The target was an OmpR/PhoB-type domain-containing protein from Clostridia, possibly a single domain of a longer chain. Its site was largely helical, running from an aliphatic stretch near the N-terminus to an aromatic patch bordered by polar side chains.

Target sequence: MIEEVKLVIGMAVLQYGNLRIDPNQRRVYVNEQVVELTTMEFNILYYLALHPGWTFTREQLYRYAMPDDFASGLESVTSRIYKIRKKLNINAIQTVHGYGYRFEK

Starting minibinder, 94 residues: MSKKELEEILKDIEKIQELMKKREGNKEAIKLQLKVIEKIEKVFKDIPEVQNFLRNHRIPLKLALEEGISIFSEGYPKIVEVFRKLIELKLKKQ

Backbone model:
């Protein structure tokens, strides 16, 4: 049962070229090397990656990054996107000037 | 959970897949997914890997419901197929 379950939930892993996002382990890999993201950075990346090509405002991404019952601090979405981009070192997240951000697969 | 209850969950999943294929009924599809997530949490309550999977999917669904965001993107069909396969595994063991 447990091994079969692990195979089934593994189908939810997102793969976009050399970027692999594992929501079950909350891990991100670039060229199969682990990239350490904070909880909020992972949440933003994962939400964007669920909707490739869709543009989200900073306010929408802020709400996703903030758990309902936990304050994550005062860091802006812009700052978090900068850190994600720097840590991934790939062009997965695009800025849509005047609107927000989108994931390019 | 009984075989009948598992089959009812599977019918809800099939309805979700139908709505997503037609790209119709966004709010209904989100609410059905949240309902199914609650039931799968109970079916697999002793398997933390399933609980983590469901938690991570619940968060974007709640946001989509609150903000009126469509879930008819490329990222969701695989997740719903995972729901289906988990229930099918449980039925196979009945």
């Amino acid at each position: 049962m447990i091994e079969e379950v692990k195979l089934v939930i593994g189908m939810a892993v997102l793969q976009y070229g050399n970027l692999r996002i594992d929501p079950n382990q909350r891990r991100v890999y670039v060229n199969e090397q682990v990239v350490e993201l904070t909880t909020m950075e992972f949440n933003i990346l994962y939400y964007l990656a669920l909707h490739p090509g869709w543009t989200f405002t900073r306010e929408q991404l802020y709400r996703y990054a903030m758990p309902d019952d936990f304050a994550s601090g005062l860091e802006s979405v812009t700052s978090r996107i900068y850190k994600i981009r720097k840590k991934l070192n790939i062009n997965a997240i695009q800025t849509v000037h005047g609107y927000g951000y989108r994931f390019e697969k | 959970m009984s075989k009948k209850e598992l089959e009812e969950i599977l019918k809800d999943i099939e309805k979700i897949q139908e709505l997503m294929k037609k790209r119709e009924g966004n709010k209904e599809a989100i609410k059905l997914q949240l309902k199914v997530i609650e039931k799968i949490e109970k079916v697999f309550k002793d398997i933390p890997e399933v609980q983590n999977f469901l938690r991570n999917h619940r968060i974007p669904l709640k946001l989509a419901l609150e903000e009126g965001i469509s879930i008819f993107s490329e990222g969701y069909p695989k997740i719903v197929e995972v729901f289906r396969k988990l229930i099918e595994l449980k039925l196979k063991k009945q």

The binder's third helix lay against target Tyr47, Leu50, Arg63 and Tyr64, the following loop against target His51, Trp54 and Phe56, and the fourth helix against target Val5, Val8, Ile9 and Met11. Nothing was measured; all structures and effects on binding were computed. Each variant was made by changing the running best binder, initially the starting design.

The first variant changed Ile59 to Lys and Glu67 to Asp in the third helix. Ile59 had rested on target Tyr64, and Glu67 had formed a salt bridge with target Arg63. The pair was predicted to improve binding and became the running best. Lys59 still leaned on Tyr64 and added hydrogen bonds to the target backbone at Arg63, Tyr64 and Met66, while Asp67 kept the bridge. Lysine's hydrocarbon stem and polar tip probably suited this helix end, though neither change was tested alone.

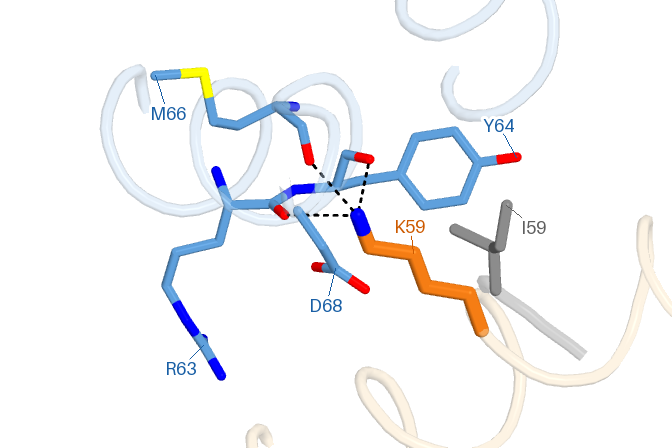
Ile59 to Lys, with the old side chain in gray, the new one in orange, and target Arg63, Tyr64, Met66 and Asp68 in blue. Each close-up shows one of several predicted models, with close polar atoms joined by dashes; a bond that most other predictions lack is treated as absent in the text.

Val50 to Ala and Asp67 to Val altered a residue that grazed target Val5 and one paired with target Arg63. The prediction was a loss for binding. Ala50 stayed marginal, and Val67 only brushed target Gln60. Removing the charge opposite the arginine was the likelier cost.

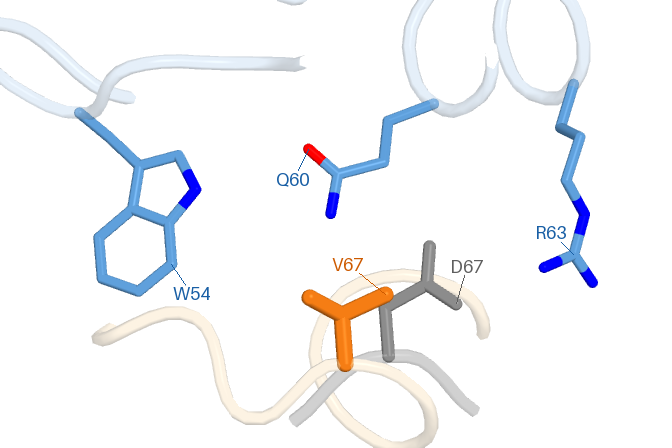
Asp67 to Val, with target Trp54, Gln60 and Arg63.

In the fourth helix, Lys85 to Tyr and Leu89 to His replaced residues lying on target Val8 and Met11, and on target Glu4 and Val5, respectively. As modelled, the variant looked about even and was not kept. Tyr85 retained Val8 and His89 shifted to target Met1, suggesting some tolerance at this end of the interface.

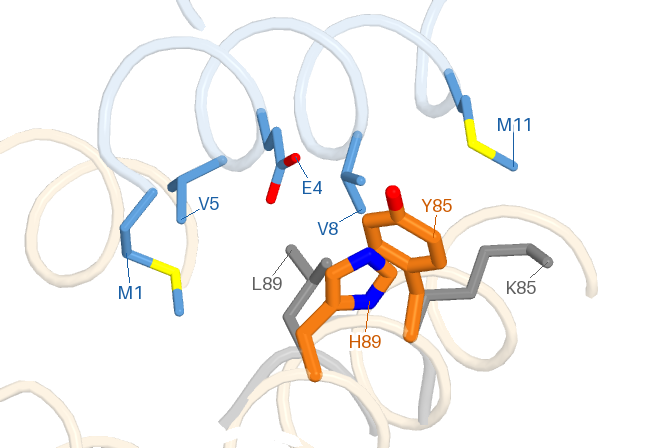
Lys85 to Tyr and Leu89 to His, with target Met1, Glu4, Val5, Val8 and Met11.

Leu63 to Ala came with Ser70 to Pro. Leu63 had pressed against target Arg63 and Tyr64, while Ser70, in the loop, had touched target Trp54 and made a backbone hydrogen bond to target His51. Together the changes improved predicted binding and were carried forward. Ala63 sat against target Tyr47 and Tyr64, and Pro70 preserved the serine's contacts. A methyl group may have fitted the tyrosines better, or proline may have steadied the loop.

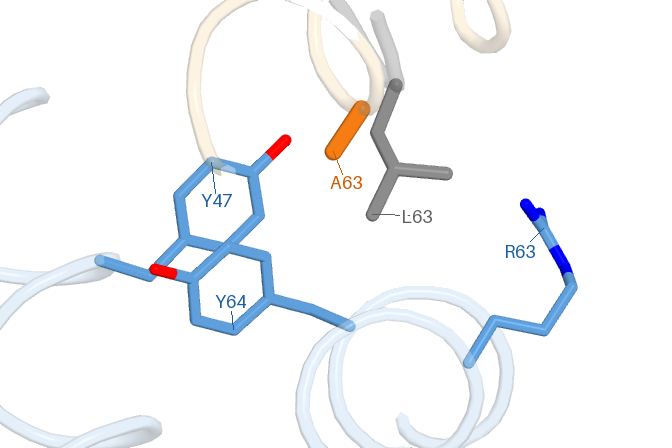
Leu63 to Ala, with target Tyr47, Arg63 and Tyr64.

Ala63 to Thr and Pro70 to Ala revisited those contacts with the target's tyrosines, His51 and Trp54. This amounted to a loss for computed binding. Thr63 met both tyrosines, and Ala70 kept Trp54 but lacked the hydrogen bond. Either a branched side chain in a snug space or a looser loop could have been responsible.

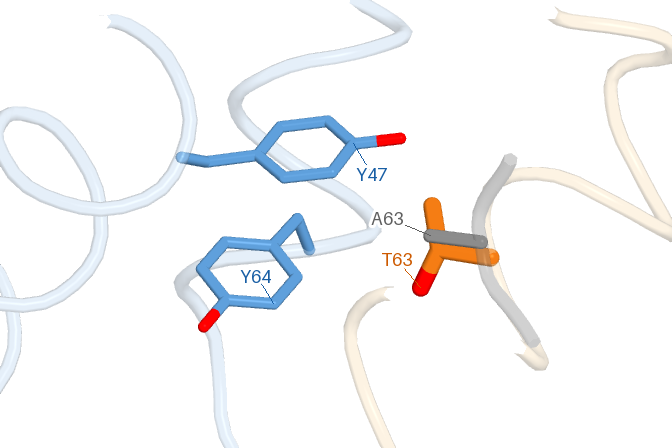
Ala63 to Thr, with target Tyr47 and Tyr64.

The next changes were Ala64 to Val and Tyr76 to Phe. Ala64 had skimmed target Tyr47 and His51; Tyr76 had lain against target Leu50 and His51, hydrogen-bonding to the latter. The variant looked like a step backward in predicted binding. Val64 gained contact with Tyr47, but Phe76 hardly reached its partners, suggesting that the hydroxyl had helped seat the ring.

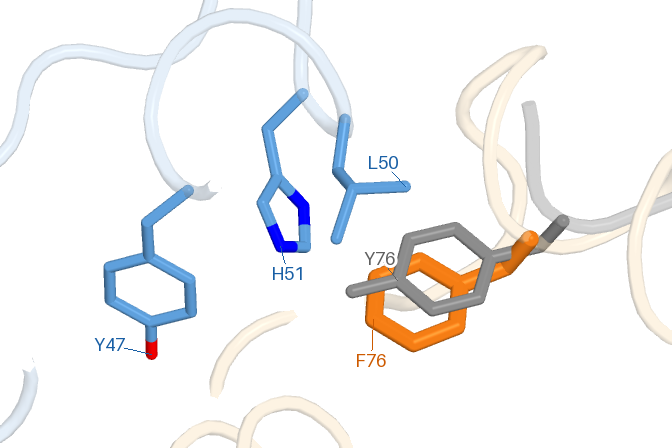
Tyr76 to Phe, with target Tyr47, Leu50 and His51.

Pro60 to Phe was combined with Ala64 to Val. Pro60 had nestled among target Tyr47, Leu50 and Tyr64, a helical turn from the lightly engaged alanine. Predicted binding worsened greatly. Phe60 met target Tyr47 and His51 and Val64 met target Tyr64, while binder Asn56 and Lys59 lost hydrogen bonds to the target backbone. The added bulk probably displaced the helix.

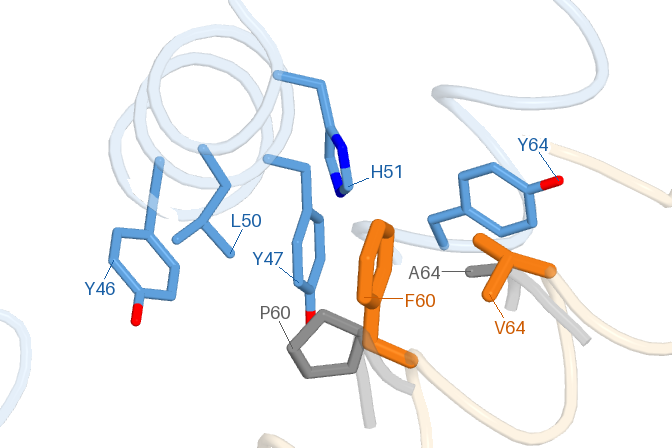
Pro60 to Phe and Ala64 to Val, with target Tyr46, Tyr47, Leu50, His51 and Tyr64.

Phe44 to His and Pro70 to Lys changed two loop residues, one just reaching target Val5, the other engaging target His51 and Trp54. The computed result was a loss for binding. His44 had no lasting contact, and Lys70 kept the proline's, although binder Asp67 left target Gln60. These small shifts explained little; lost loop rigidity was again plausible.

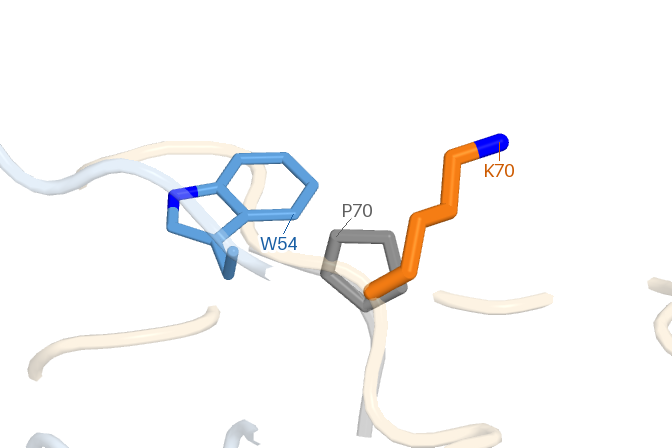
Pro70 to Lys, with target Trp54.

Ala64 to Gly, Ile69 to Val and Tyr76 to Asn all altered neighbours of target His51. Ile69 had also covered target Trp54 and Phe56, and Tyr76 target Leu50. In the prediction, this looked like a large step backward. Gly64 and Val69 made only glancing contacts near target Tyr64, and Asn76 bonded to the backbone of Leu50 instead of to His51. Trimming several neighbours at once may have let the binder slide.

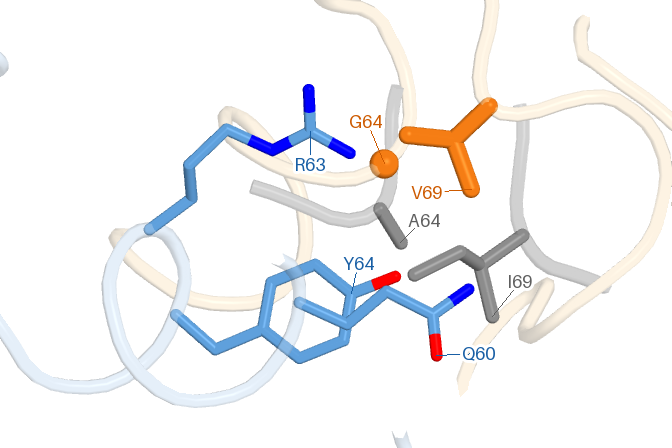
Ile69 to Val and Ala64 to Gly, with the old binder laid onto the new pose beside target Gln60, Arg63 and Tyr64.

Phe53 to Glu accompanied Lys93 to Tyr. Phe53 had rested on target Ile9, and Lys93 had touched target Met1 and paired with target Glu4. Binding was predicted to be far weaker. Glu53 stayed against Ile9, Tyr93 traded the salt bridge for a hydrogen bond, and binder Tyr76 lost its bond to target His51. A carboxylate against hydrocarbon was probably costly, though the lost charge pair could have contributed.

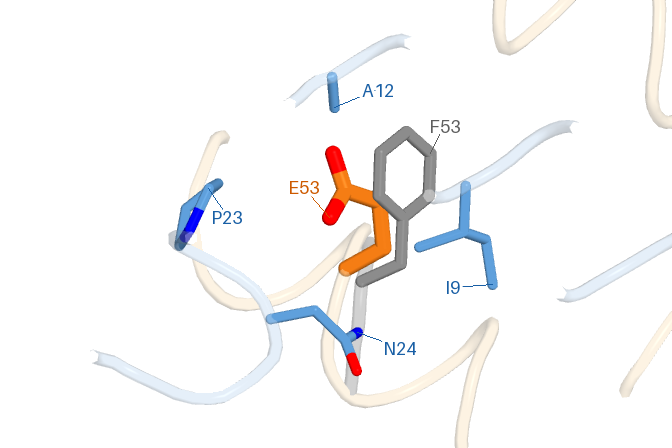
Phe53 to Glu, with target Ile9, Ala12, Pro23 and Asn24.

Glu49 to Ser and Glu74 to Ile removed one acid touching target Lys6 and another grazing target Tyr16 and Lys105. This was a non-event for predicted binding, and the running best stood. Ser49 brushed target Val5 and Ile9, and Ile74 found no stable partner. The glutamates presumably contributed little, as is common for exposed charges.

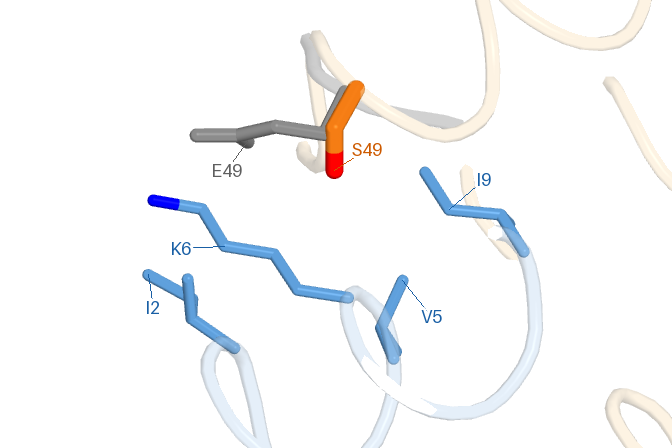
Glu49 to Ser, with target Ile2, Val5, Lys6 and Ile9.

Another variant joined Glu66 to Leu, Lys85 to His and Leu86 to Val. Glu66 had paired with target Arg63, Lys85 had touched target Val8 and Met11, and Leu86 had spanned target Val5, Val8 and Ile9. It looked like a setback for modelled binding. His85 kept its partners, but Leu66 disengaged and Val86 reached only Val8. The missing salt bridge and thinner hydrophobic cover were both plausible causes.

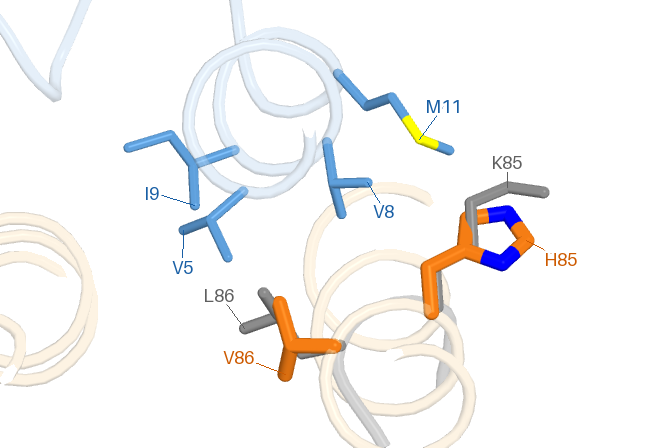
Lys85 to His and Leu86 to Val, with target Val5, Val8, Ile9 and Met11.

Met20 to Leu and Lys39 to Glu, both outside the interface, accompanied Ile69 to Val, at the contact with target His51, Trp54 and Phe56. Predicted binding stayed about the same, and the changes were not kept. Val69 only skimmed target Gln60 and Tyr64, and binder Lys59 left that tyrosine. New hydrogen bonds from binder Asn56 to target Arg26 and binder Ser73 to target His51 may have compensated.

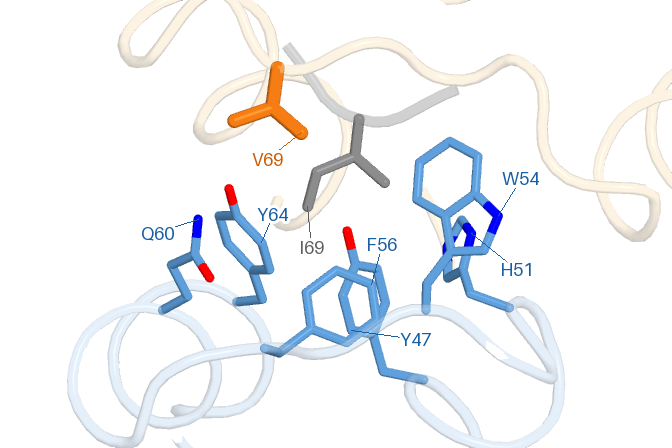
Ile69 to Val, with target His51, Trp54, Phe56, Gln60 and Tyr64.

Lys59 to Leu and Lys85 to Val replaced the lysine bonded to the backbone of target Tyr64 and the one lying on target Val8 and Met11. The outcome was a predicted loss for binding. Leu59 scarcely reached Tyr64, Val85 kept only Val8, and binder Lys78 lost its hydrogen bond to the backbone of target Val13. Giving up both backbone bonds may have mattered most.

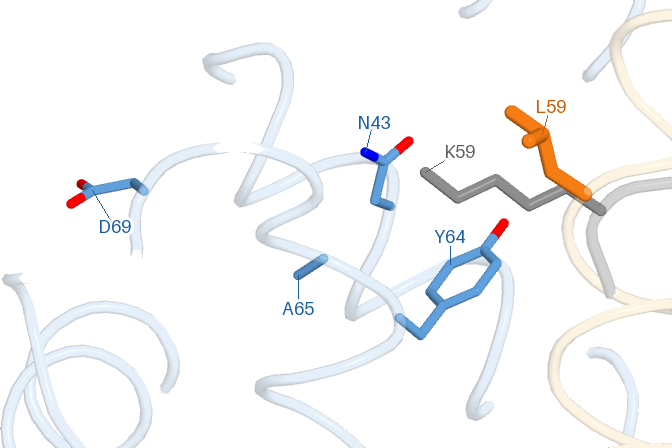
Lys59 to Leu, with target Asn43, Tyr64, Ala65 and Asp69.

Lys78 to Ser, Lys85 to Ile and Leu89 to Pro ran along the fourth helix, where the old residues had met, in order, target Val13, target Val8 and Met11, and target Glu4, Val5 and Val8. The variant looked far worse in the prediction. It could not be placed reliably on the target, so its contacts were unknown. Proline, lacking an amide hydrogen, may have disrupted this helix.

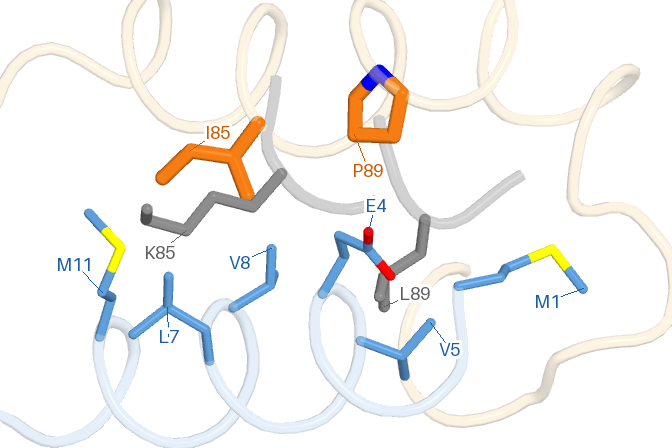
Lys85 to Ile and Leu89 to Pro, with target Glu4, Val5, Val8 and Met11.

His57 to Val, Ile69 to Val and Ile79 to Val came together. His57 had lacked a steady partner, Ile69 had covered target His51, Trp54 and Phe56, and Ile79 had grazed target Tyr46 and Leu50. Predicted binding improved, and this became the running best. Val57 remained free, Val69 this time kept the isoleucine's partners, and Val79 brushed target Ala12. Binder Asp67 and the backbone of binder Ala63 gained hydrogen bonds to target Tyr47. Smaller side chains may jointly have let the third helix settle, but Val69, given its mixed history, could not take the credit alone.

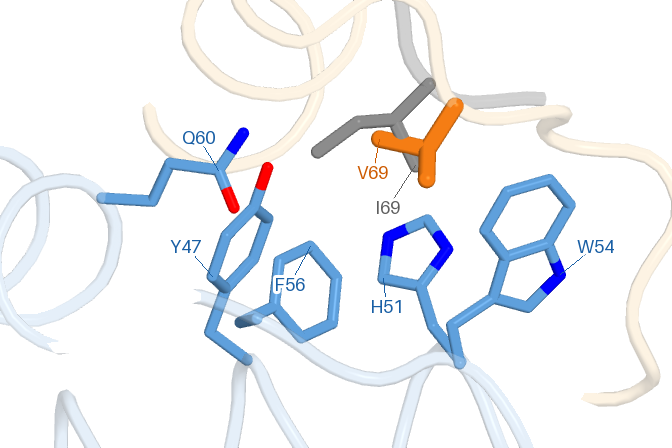
Ile69 to Val, with target Tyr47, His51, Trp54, Phe56 and Gln60.

Ala64 to Thr, Pro70 to Phe and Lys78 to Asp changed residues hydrogen-bonded to target Tyr47, His51 and Val13, respectively; Pro70 had also touched target Trp54. The prediction was a large loss for binding. Thr64 added a bond to His51, but binder Tyr76 lost its own, and Phe70 and Asp78 held no lasting contacts. Aspartate could not donate lysine's hydrogen bond, and the threonine's gain apparently did not offset these losses.

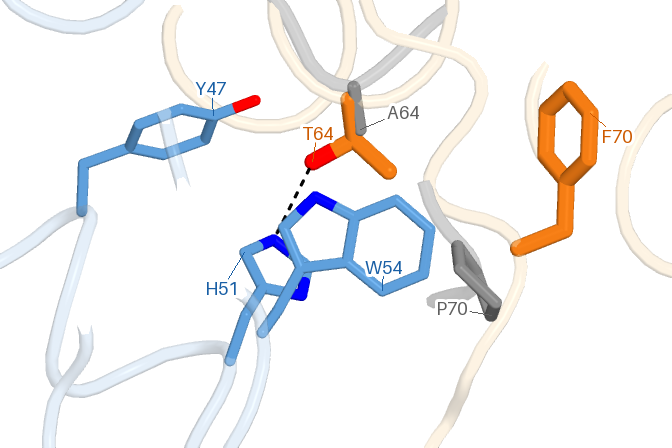
Ala64 to Thr and Pro70 to Phe, with target Tyr47, His51 and Trp54.

The best design overall carried His57 to Val, Ile59 to Lys, Leu63 to Ala, Glu67 to Asp, Ile69 to Val, Ser70 to Pro and Ile79 to Val. It was predicted to bind far better than the start, with a confidently modelled interface.

Final sequence: MSKKELEEILKDIEKIQELMKKREGNKEAIKLQLKVIEKIEKVFKDIPEVQNFLRNVRKPLKAALEDGVPIFSEGYPKVVEVFRKLIELKLKKQ

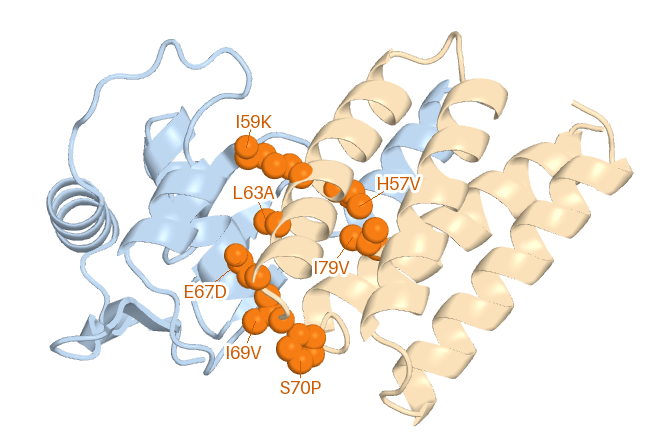
The final complex, with the target in pale blue, the binder in pale orange, and side chains that differ from the start as orange spheres.

Because changes always came in groups, preferences at single positions remained inferences. Against target Tyr47, Leu50 and Tyr64, the predictions favored a compact binder face of Pro60, Ala63 and Ala64, flanked by Lys59 reaching the target backbone and by acids at binder positions 66 and 67 opposite target Arg63. Around target His51, Trp54 and Phe56, they favored an aliphatic residue at binder position 69, a rigid Pro70 and the hydrogen-bonding ring of Tyr76. The target's N-terminal helix was best served by large hydrophobic side chains, binder Phe53 and Leu86, with binder Lys78 bonding to the target backbone nearby.

Binder positions 49, 74, 85 and 89 tolerated some substitution. The predictions disfavored variants that added bulk at binder positions 60, 63 or 64, put a charge against target Ile9, removed an acid facing target Arg63, replaced binder Pro70 or Tyr76, or placed proline within the fourth helix.